# Design review: a helical minibinder for a dolichol-phosphate mannosyltransferase

The surface covered by the binder combined a short strand and an adjoining loop, the exposed face of a helix, a second loop bearing histidine and arginine, and a hydrophobic stretch near the C-terminus. It belonged to a dolichol-phosphate mannosyltransferase from a lipid-linked oligosaccharide synthesis cluster, and the binder was a 73-residue minibinder with two helices. All structures and effects on binding described here came from computational prediction, not from experiments.

Target sequence: MLSDSPTTAPQAEQPRFGPREACVVIPMHNEATVIASVVAGLRPHFSTIVCVDDGSTDGSDRVARAAGATVLRHAINLGQGASLQTGISYAVRHTATDLVVTFDADGQHDALDAVRMVERARRGDVDVVLGSRFLDGGGLSVPASRRRLLKGAVGFTRLTTGLPVTDTHNGLRVLTSAAAAELQLHTRGMGHASELLDQVAANRWRVCEVPVTIAYTEYSRAKGQSSLNAVNILFDLMLQRLYPVR

Starting binder sequence: MSEEEKLKKVKELKKERKELQEEVNRLLTELADVEAKGGELSEKKAFELQANIKQKLNAIDSIEEEMIDIILS

In silico complex, binder last:
Amino acid sequence: MLSDSPTTAPQAEQPRFGPREACVVIPMHNEATVIASVVAGLRPHFSTIVCVDDGSTDGSDRVARAAGATVLRHAINLGQGASLQTGISYAVRHTATDLVVTFDADGQHDALDAVRMVERARRGDVDVVLGSRFLDGGGLSVPASRRRLLKGAVGFTRLTTGLPVTDTHNGLRVLTSAAAAELQLHTRGMGHASELLDQVAANRWRVCEVPVTIAYTEYSRAKGQSSLNAVNILFDLMLQRLYPVR
Amino acid sequence: MSEEEKLKKVKELKKERKELQEEVNRLLTELADVEAKGGELSEKKAFELQANIKQKLNAIDSIEEEMIDIILS
């Protein structure tokens, strides 16, 4: 008599990346309506998913935890940069991970892009992998006017830093645990996106880019993330070039 | 204020901001350690850390506003 037991669970029960291979860090604030699907999309690929709940009032922490994420909590809103720093510090100090993946909570990132970026980082010849909307095969959902503004900022950054990067404002990144341990993010204000690039240059970190898709969803459109980010980028670049602190 | 004076003041403010940001990052690392440990005493410590962090973030916000005012003046 052969066993009547149900078949073994699908391949999704064994995520592609175990706890020593990659840890995903997701900052969130009032993302209850989307965070479950974001975590569900990541779980087939990543066994360790850490959400940092930054003073949410809509039950985001409950939803993320129910979806299978470890949830770290800020009782008050400290900002996205602070949330990333808390999550990165946790990943580096309290998990055995070799790689830290930053991933936004708003549903714009594709989990398979994160998989490709982790695979790239695992070659061992880079410290940072950046997602780029502007490489061949990426980025087509961005409105044309915003794309031109972002490309202008990328061109200015390449001229002023010398770094060969094409997308400076994508929140999807992979860092080695060593690079993540040294990273100091600004927790607020206009400069946290370009701050990573400055630290890559200062620490002489090896960086590469992988093409990614950014979905310009109804949710992200409703949040009004328009040309204000570009103004903040230009202001931060101007501030860093005119008034260096180093 | 002359352009030279503006440059000097903004440079001083950027240095102060950097020092505050480094302290905030140290406190956020401590918060992550406390969150990993858990428990009732950890909850009290986590709240105290967050109040301290918030105060320093507010100081950073004030510095950024001052720098913007100087640059645009």
């Amino acid at each position: 008599m052969l066993s009547d037991s149900p078949t073994t669970a699908p391949q999704a029960e064994q995520p592609r990346f175990g706890p020593r291979e990659a840890c995903v860090v997701i900052p969130m604030h009032n993302e209850a309506t989307v965070i479950a699907s974001v975590v569900a999309g990541l779980r087939p690929h990543f066994s360790t998913i850490v959400c940092v709940d930054d003073g949410s009032t809509d039950g985001s922490d409950r939803v993320a935890r129910a979806a299978g994420a470890t949830v770290l909590r800020h009782a008050i809103n400290l900002g996205q940069g602070a949330s990333l720093q808390t999550g990165i510090s946790y990943a580096v100090r309290h998990t055995a991970t070799d790689l830290v993946v930053t991933f936004d909570a708003d549903g714009q990132h594709d989990a398979l892009d994160a998989v490709r970026m982790v695979e790239r980082a695992r070659r061992g010849d880079v410290d940072v992998v950046l997602g780029s909307r502007f490489l061949d095969g990426g980025g087509l959902s961005v409105p044309a006017s915003r794309r031109r503004l972002l490309k202008g900022a990328v061109g200015f950054t390449r001229l002023t830093t010398g770094l060969p990067v094409t997308d400076t404002h994508n929140g999807l990144r992979v860092l080695t645990s060593a690079a993540a341990a040294e990273l100091q993010l600004h927790t607020r204000g206009m400069g946290h996106a370009s701050e990573l690039l400055d630290q890559v240059a200062a620490n002489r970190w090896r960086v590469c880019e992988v093409p990614v898709t950014i979905a310009y969803t109804e949710y992200s459109r409703a949040k009004g993330q328009s040309s204000l980010n570009a103004v903040n980028i230009l202001f931060d670049l101007m501030l860093q070039r005119l008034y260096p602190v180093r | 204020m002359s352009e030279e004076e503006k440059l000097k003041k903004v440079k001083e403010l950027k240095k102060e901001r950097k020092e505050l940001q480094e302290e905030v990052n140290r406190l956020l690392t401590e918060l992550a350690d406390v969150e990993a440990k858990g428990g009732e005493l950890s909850e009290k410590k986590a709240f105290e850390l967050q109040a301290n962090i918030k105060q320093k973030l507010n100081a950073i916000d004030s510095i950024e506003e001052e720098m913007i005012d100087i640059i645009l003046s």

In the starting model, binder helix 1 ran from target Y243, past H186, and along the target helix carrying A82, Q85, T86, S89, Y90, R93 and H94. Binder helix 2 crossed target H74 to L78, passed R188 and ended near F235 and L239. Throughout this review, residues numbered 71 or lower are the binder's, and those numbered 72 or higher are the target's. Each trial was built on and compared with the baseline, the best design up to that point.

## Trial 1: R17T+E22R+A32Q+E64D

R17T+E22R+A32Q+E64D scored far below the baseline, which was still the starting design. The model could not place the variant reliably, so its new contacts were unknown. Previously, binder R17 had hydrogen-bonded to target H186, and A32 had nestled against T86, S89 and Y90, while E22 and E64 only grazed the target. Threonine may have been too short to reach H186, or glutamine too long for the alanine's space, but the four substitutions could not be separated.

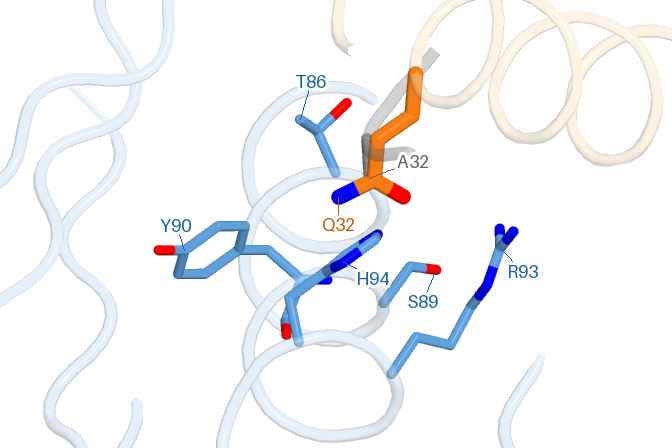
Close-up of A32Q beside target T86, S89, Y90, R93 and H94, with the old side chain gray, the new one orange and the target's residues blue. These views use one predicted model apiece and draw its polar contacts as dashes; only those that persist from model to model count as bonds in the text.

## Trial 2: K14V+A32L

K14V+A32L was strongly disfavored by the calculation and yielded no dependable complex. Binder K14 had rested on target Y243 and V245 and hydrogen-bonded to the backbone of L239 and Y243, bonds that a valine side chain cannot make. Leucine also added considerable bulk where A32 met the target helix. Crowding at position 32 was a plausible link to trial 1, although neither trial isolated it.

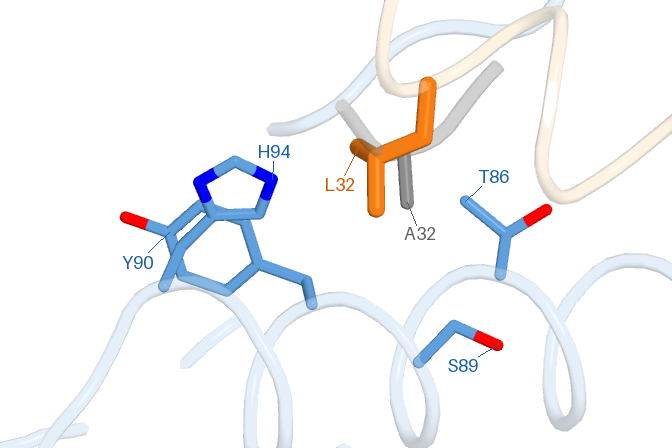
Close-up of A32L with target T86, S89, Y90 and H94.

## Trial 3: D33R

D33R alone was expected to reduce affinity sharply, and no credible binding arrangement emerged. In helix 1, binder D33 had formed a salt bridge with target R93 and a hydrogen bond with H94, lying against both. Arginine removed the carboxylate behind those interactions and brought a positive charge toward R93. The lost pairing was a likely cause, perhaps compounded by repulsion.

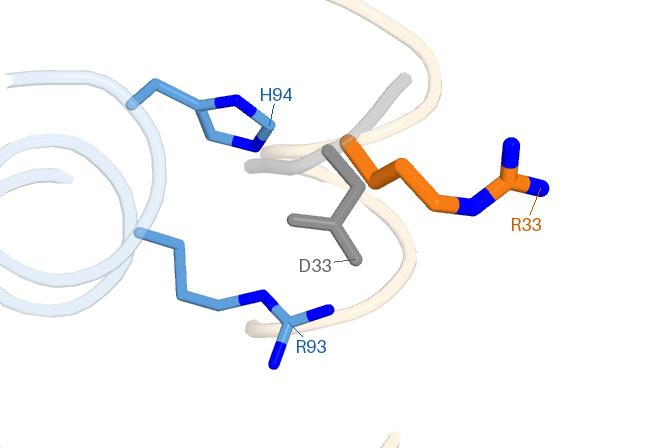
Close-up of D33R with target R93 and H94.

## Trial 4: V10M+D33A+K54Q+L57F

V10M+D33A+K54Q+L57F underperformed in silico by a wide margin, leaving the binder's placement uncertain. Binder V10 had touched target Y243. In helix 2, K54 had lain along I76 and L78 and hydrogen-bonded to the N77 backbone, while L57 had contacted L78, T187 and R188. Because alanine could not replace the charge of D33, that substitution was the leading suspect, though the other three may have contributed.

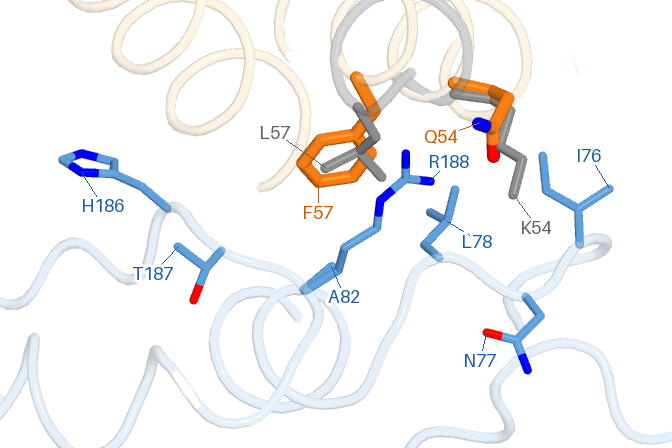
Close-up of L57F and K54Q with target I76, N77, L78, T187 and R188.

## Trial 5: N25Y+L57Q

N25Y+L57Q was expected to enhance affinity and became the new baseline. Binder Y25 lay against target Q85 and Q184, as asparagine had, but offered them a broad aromatic face. Q57 kept the contact that leucine had made with R188 and added a hydrogen bond to the L78 backbone. An amide can satisfy exposed backbone groups on a loop in a way leucine cannot. Either change could have helped, and neither was tested alone.

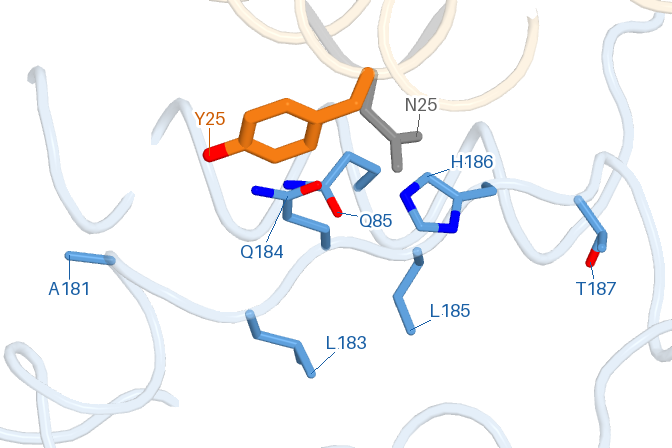
Close-up of N25Y with target Q85, Q184 and neighboring loop residues.

## Trial 6: D33L

D33L was computed to be highly unfavorable, and the model found no trustworthy fit to the target. Leucine is branched like aspartate but can form neither the salt bridge with target R93 nor the hydrogen bond with H94. Since a neutral replacement was also so costly, repulsion was not needed to explain trial 3. The shared cause appeared to be loss of the carboxylate.

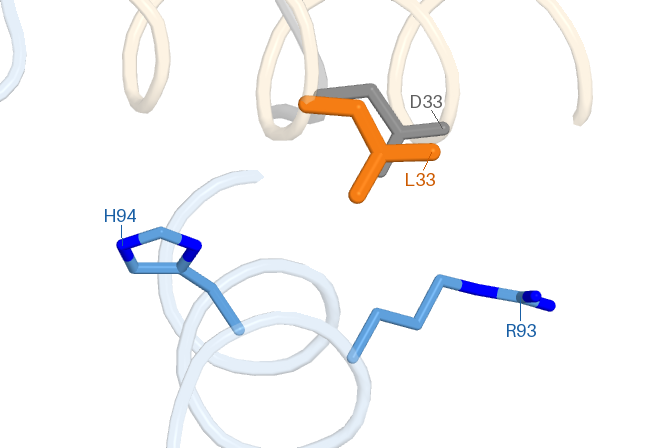
Close-up of D33L with target R93 and H94.

## Trial 7: L28Y

L28Y scored far below the baseline. The tyrosine still sat against target A82 and Q85, as binder L28 had, but farther along helix 1, T29 lost its hydrogen bond to S89 and D33 no longer pressed against H94. A new hydrogen bond from Q57 to R188 and a contact between I71 and L239 did not compensate. The larger, rigid ring may have disturbed the close fit of helix 1 against the target helix.

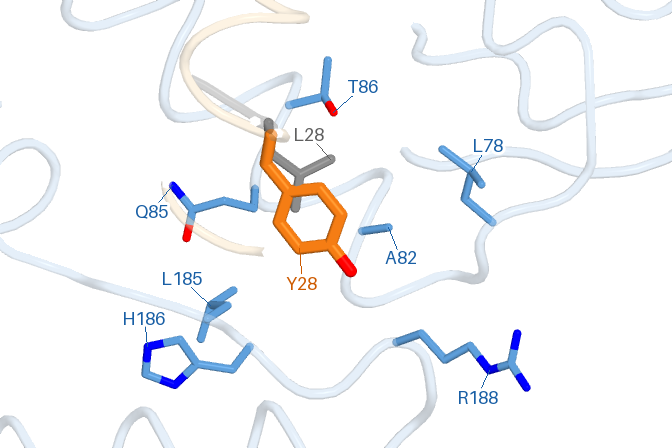
Close-up of L28Y with target L78, A82, Q85 and T86.

## Trial 8: L7F

L7F scored about level with the baseline and was not kept. Binder L7, near the start of helix 1, had no consistent target contact in the baseline. Phenylalanine reached target Y243, and Q57 gained a hydrogen bond to R188. Aromatic rings can pack well together, but this pairing at the rim of the interface apparently added little.

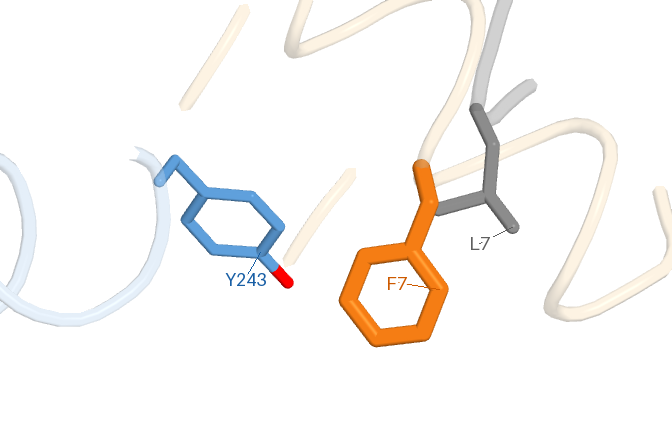
Close-up of L7F with target Y243.

## Trial 9: E35M

E35M outperformed the baseline in silico and was carried forward. Binder E35 had lain against target R73 and hydrogen-bonded to its backbone. Methionine gave up that bond and settled against H74, while A32 lost its contact with T86. A flexible, nonpolar side chain may have suited the edge of this strand better, since it can cover surface without the cost of stripping water from a carboxylate.

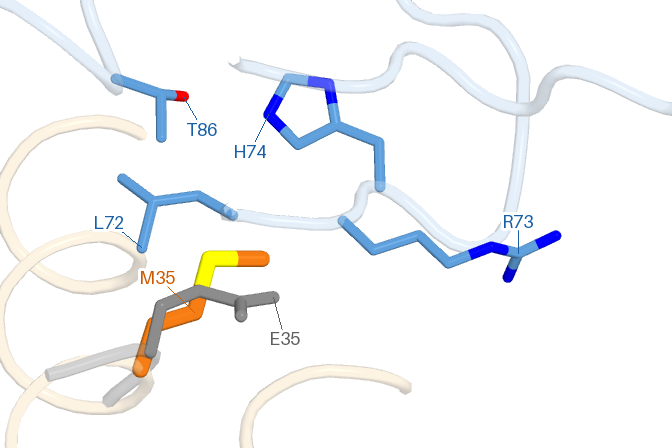
Close-up of E35M with target L72, R73, H74 and T86.

## Trial 10: L28Y+D33L+I53L+D61H

L28Y+D33L+I53L+D61H was expected to reduce affinity greatly, and no reliable complex was obtained. L28Y and D33L had each been very unfavorable alone and could probably account for the result. In helix 2, the variant also reshaped I53, which had rested on target L78, and removed the acid at D61, which had formed a salt bridge with R188. The individual effects of those two substitutions remained unknown.

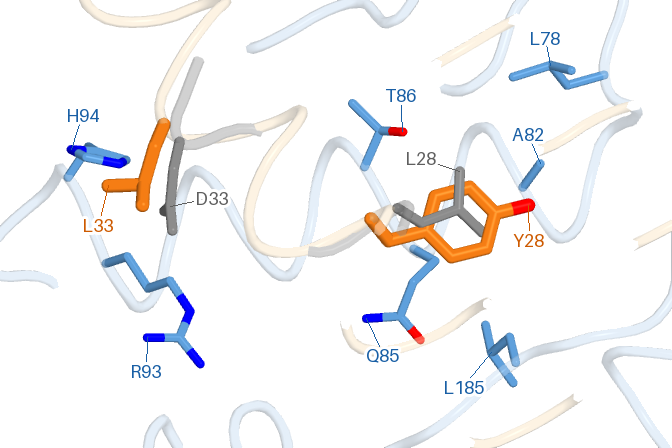
Close-up of L28Y and D33L with target A82, Q85, R93 and H94.

## Trial 11: L28F+L31M

L28F+L31M was disfavored by the calculation, though less severely than L28Y had been. Binder F28 kept the contacts with target A82 and Q85 and extended to T86. M31 also met T86, which leucine had only brushed. Elsewhere, Y25 gained a hydrogen bond to the A181 backbone and F47 reached A75, but M35 left H74. The added contacts did not translate into a better prediction. As in trial 7, a ring at position 28 may have been too bulky, although L31M could have shared responsibility.

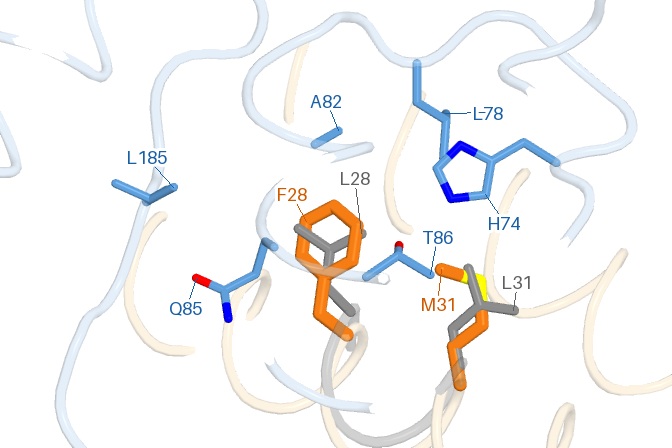
Close-up of L28F and L31M with target H74, L78, A82, Q85 and T86.

## Trial 12: K14A+Y25H+T29V+Q57L

K14A+Y25H+T29V+Q57L was computed to be roughly neutral, so the baseline stood. Binder A14 lost most of the lysine's contact with target Y243. H25 hydrogen-bonded to Q85 and stayed against Q184, and V29 lay on R93 as threonine had. L57 still touched L78 and R188, but the hydrogen bonds that position 57 had made to them were gone.

Elsewhere, R17 and E64 gained hydrogen bonds to the M190 backbone, and D33 moved against R93. Gains may have offset losses, but the result suggested that K14, Y25 and Q57 were not strictly required.

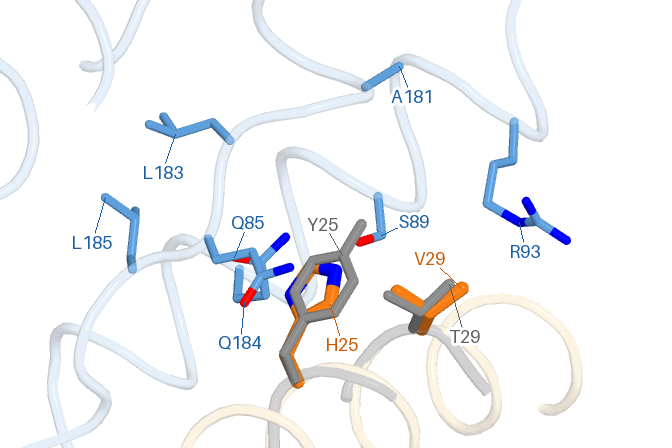
Close-up of Y25H and T29V with target Q85, S89, R93 and Q184.

## Trial 13: A32V

A32V left predicted affinity essentially unchanged and was not adopted. Binder A32 had touched target S89 and Y90, and valine added T86. In exchange, M35 lost H74, A36 lost Y90, and the backbone of Q57 lost its hydrogen bond to R188. The site seemed to accommodate a small increase in size, with neighboring contacts giving way. This was compatible with the longer glutamine and leucine causing crowding in trials 1 and 2, without proving it.

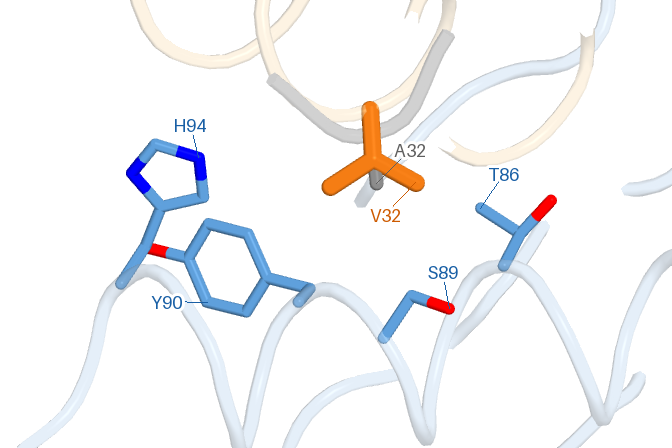
Close-up of A32V with target T86, S89, Y90 and H94.

## Trial 14: Q21S+E22T+D33S+Q50F

Q21S+E22T+D33S+Q50F fell far below the baseline in the calculation. Binder S21 still touched target H186, and position 22 stayed marginal. S33 retained a hydrogen bond to H94 but lost the salt bridge with R93. F50 covered H74, A75, I76 and L78 as glutamine had, but without its hydrogen bond to the A75 backbone. K54 also lost contact with L78, and the Q57 backbone lost its bond to R188.

The result fitted a need for negative charge at position 33, beyond hydrogen bonding alone. However, the lost amide at position 50 was another reasonable explanation.

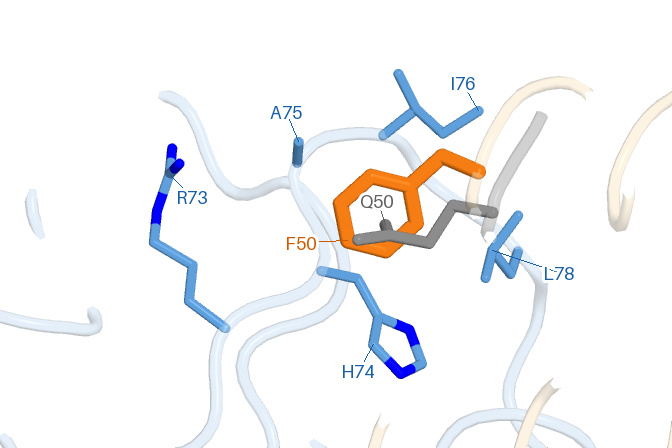
Close-up of Q50F with target R73, H74, A75, I76 and L78.

## Trial 15: K14R

K14R performed on a par with the baseline in silico and was set aside. Binder K14 had contacted only target Y243, whereas arginine also reached L239 and V245 and hydrogen-bonded to the Y243 backbone. Together with L7F and the variant containing K14A, this suggested that the prediction was fairly insensitive to how much contact helix 1 made around Y243.

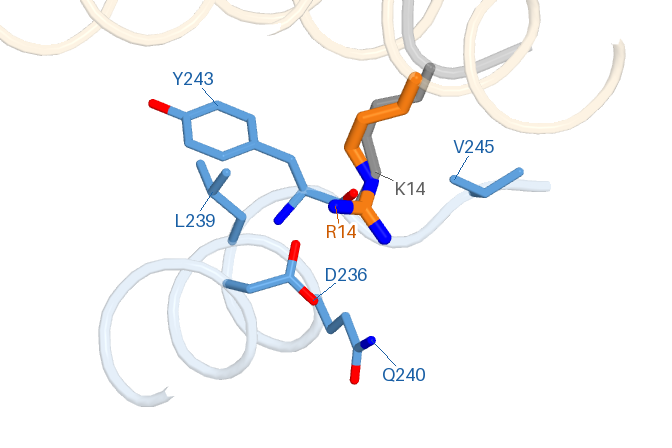
Close-up of K14R with target L239, Y243 and V245.

## Trial 16: T29V+A51L+I68R+I71F

T29V+A51L+I68R+I71F was favored by the calculation and replaced the baseline. Binder V29 stayed on target R93, and L51, like alanine before it, only skimmed I76. R68 lay against F235 as isoleucine had, a role that arginine's long side chain can fill. F71 made no persistent contact, where isoleucine had lightly touched L239.

F47 gained a contact with A75, but that had also appeared in the unfavorable trial 11. The contacts did not explain the improvement, and no single substitution could be credited.

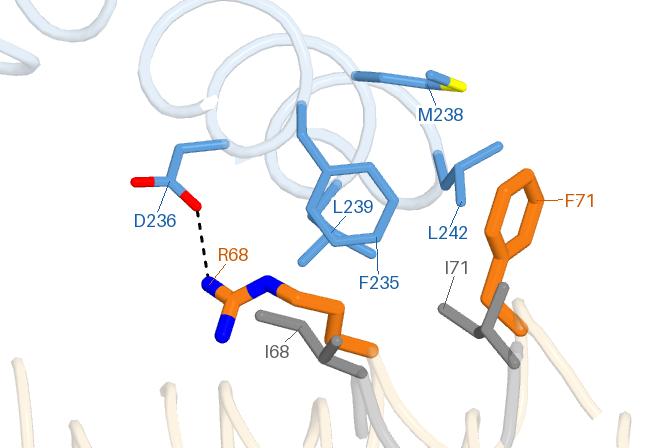
Close-up of I71F and I68R with target F235, D236, M238, L239 and L242.

## The resulting design

The best design overall came from trial 16 and carried N25Y+T29V+E35M+A51L+L57Q+I68R+I71F. It scored far above the starting design, and its interface was predicted with confidence.

Final binder sequence: MSEEEKLKKVKELKKERKELQEEVYRLLVELADVMAKGGELSEKKAFELQLNIKQKQNAIDSIEEEMRDIFLS

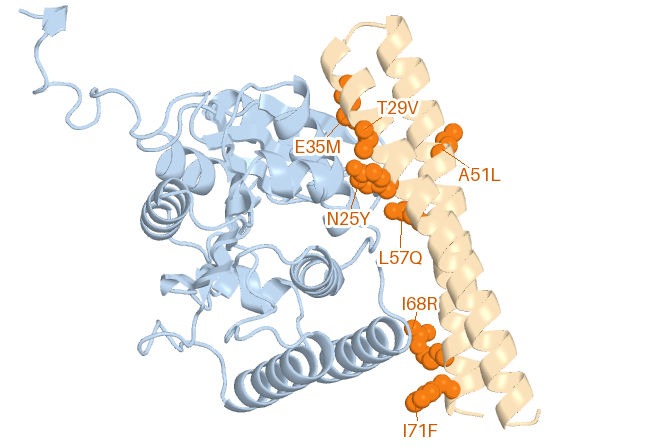
The whole final complex, with the target pale blue, the binder pale orange and the side chains that differ from the start shown as orange spheres.

## What the target wants from a binder

The predictions most clearly favored aspartate at binder position 33, paired with target R93 and H94. Every variant that replaced it fared far worse, including two single substitutions. Along the same helix, they favored leucine at 28 against A82 and Q85, a small residue such as alanine or valine at 32, and methionine over glutamate at 35 beside L72 to H74. Tyrosine at 25 and valine at 29 belonged to favorable combinations, without separate evidence for either.

On helix 2, the preferred models placed Q50, K54 and Q57 where they could hydrogen-bond to the backbone of target A75 to L78, with I53 against L78 and N58 and D61 engaging R188. These were sensible features to keep, though none was tested alone, and leucine at 57 was tolerated in one combination.

The calculations argued against removing the acid at 33 or placing an aromatic ring at 28 and, more tentatively, against long side chains at 32 or losing the amide at 50. Extra contact with target Y243 from positions 7 and 14 brought no clear predicted gain.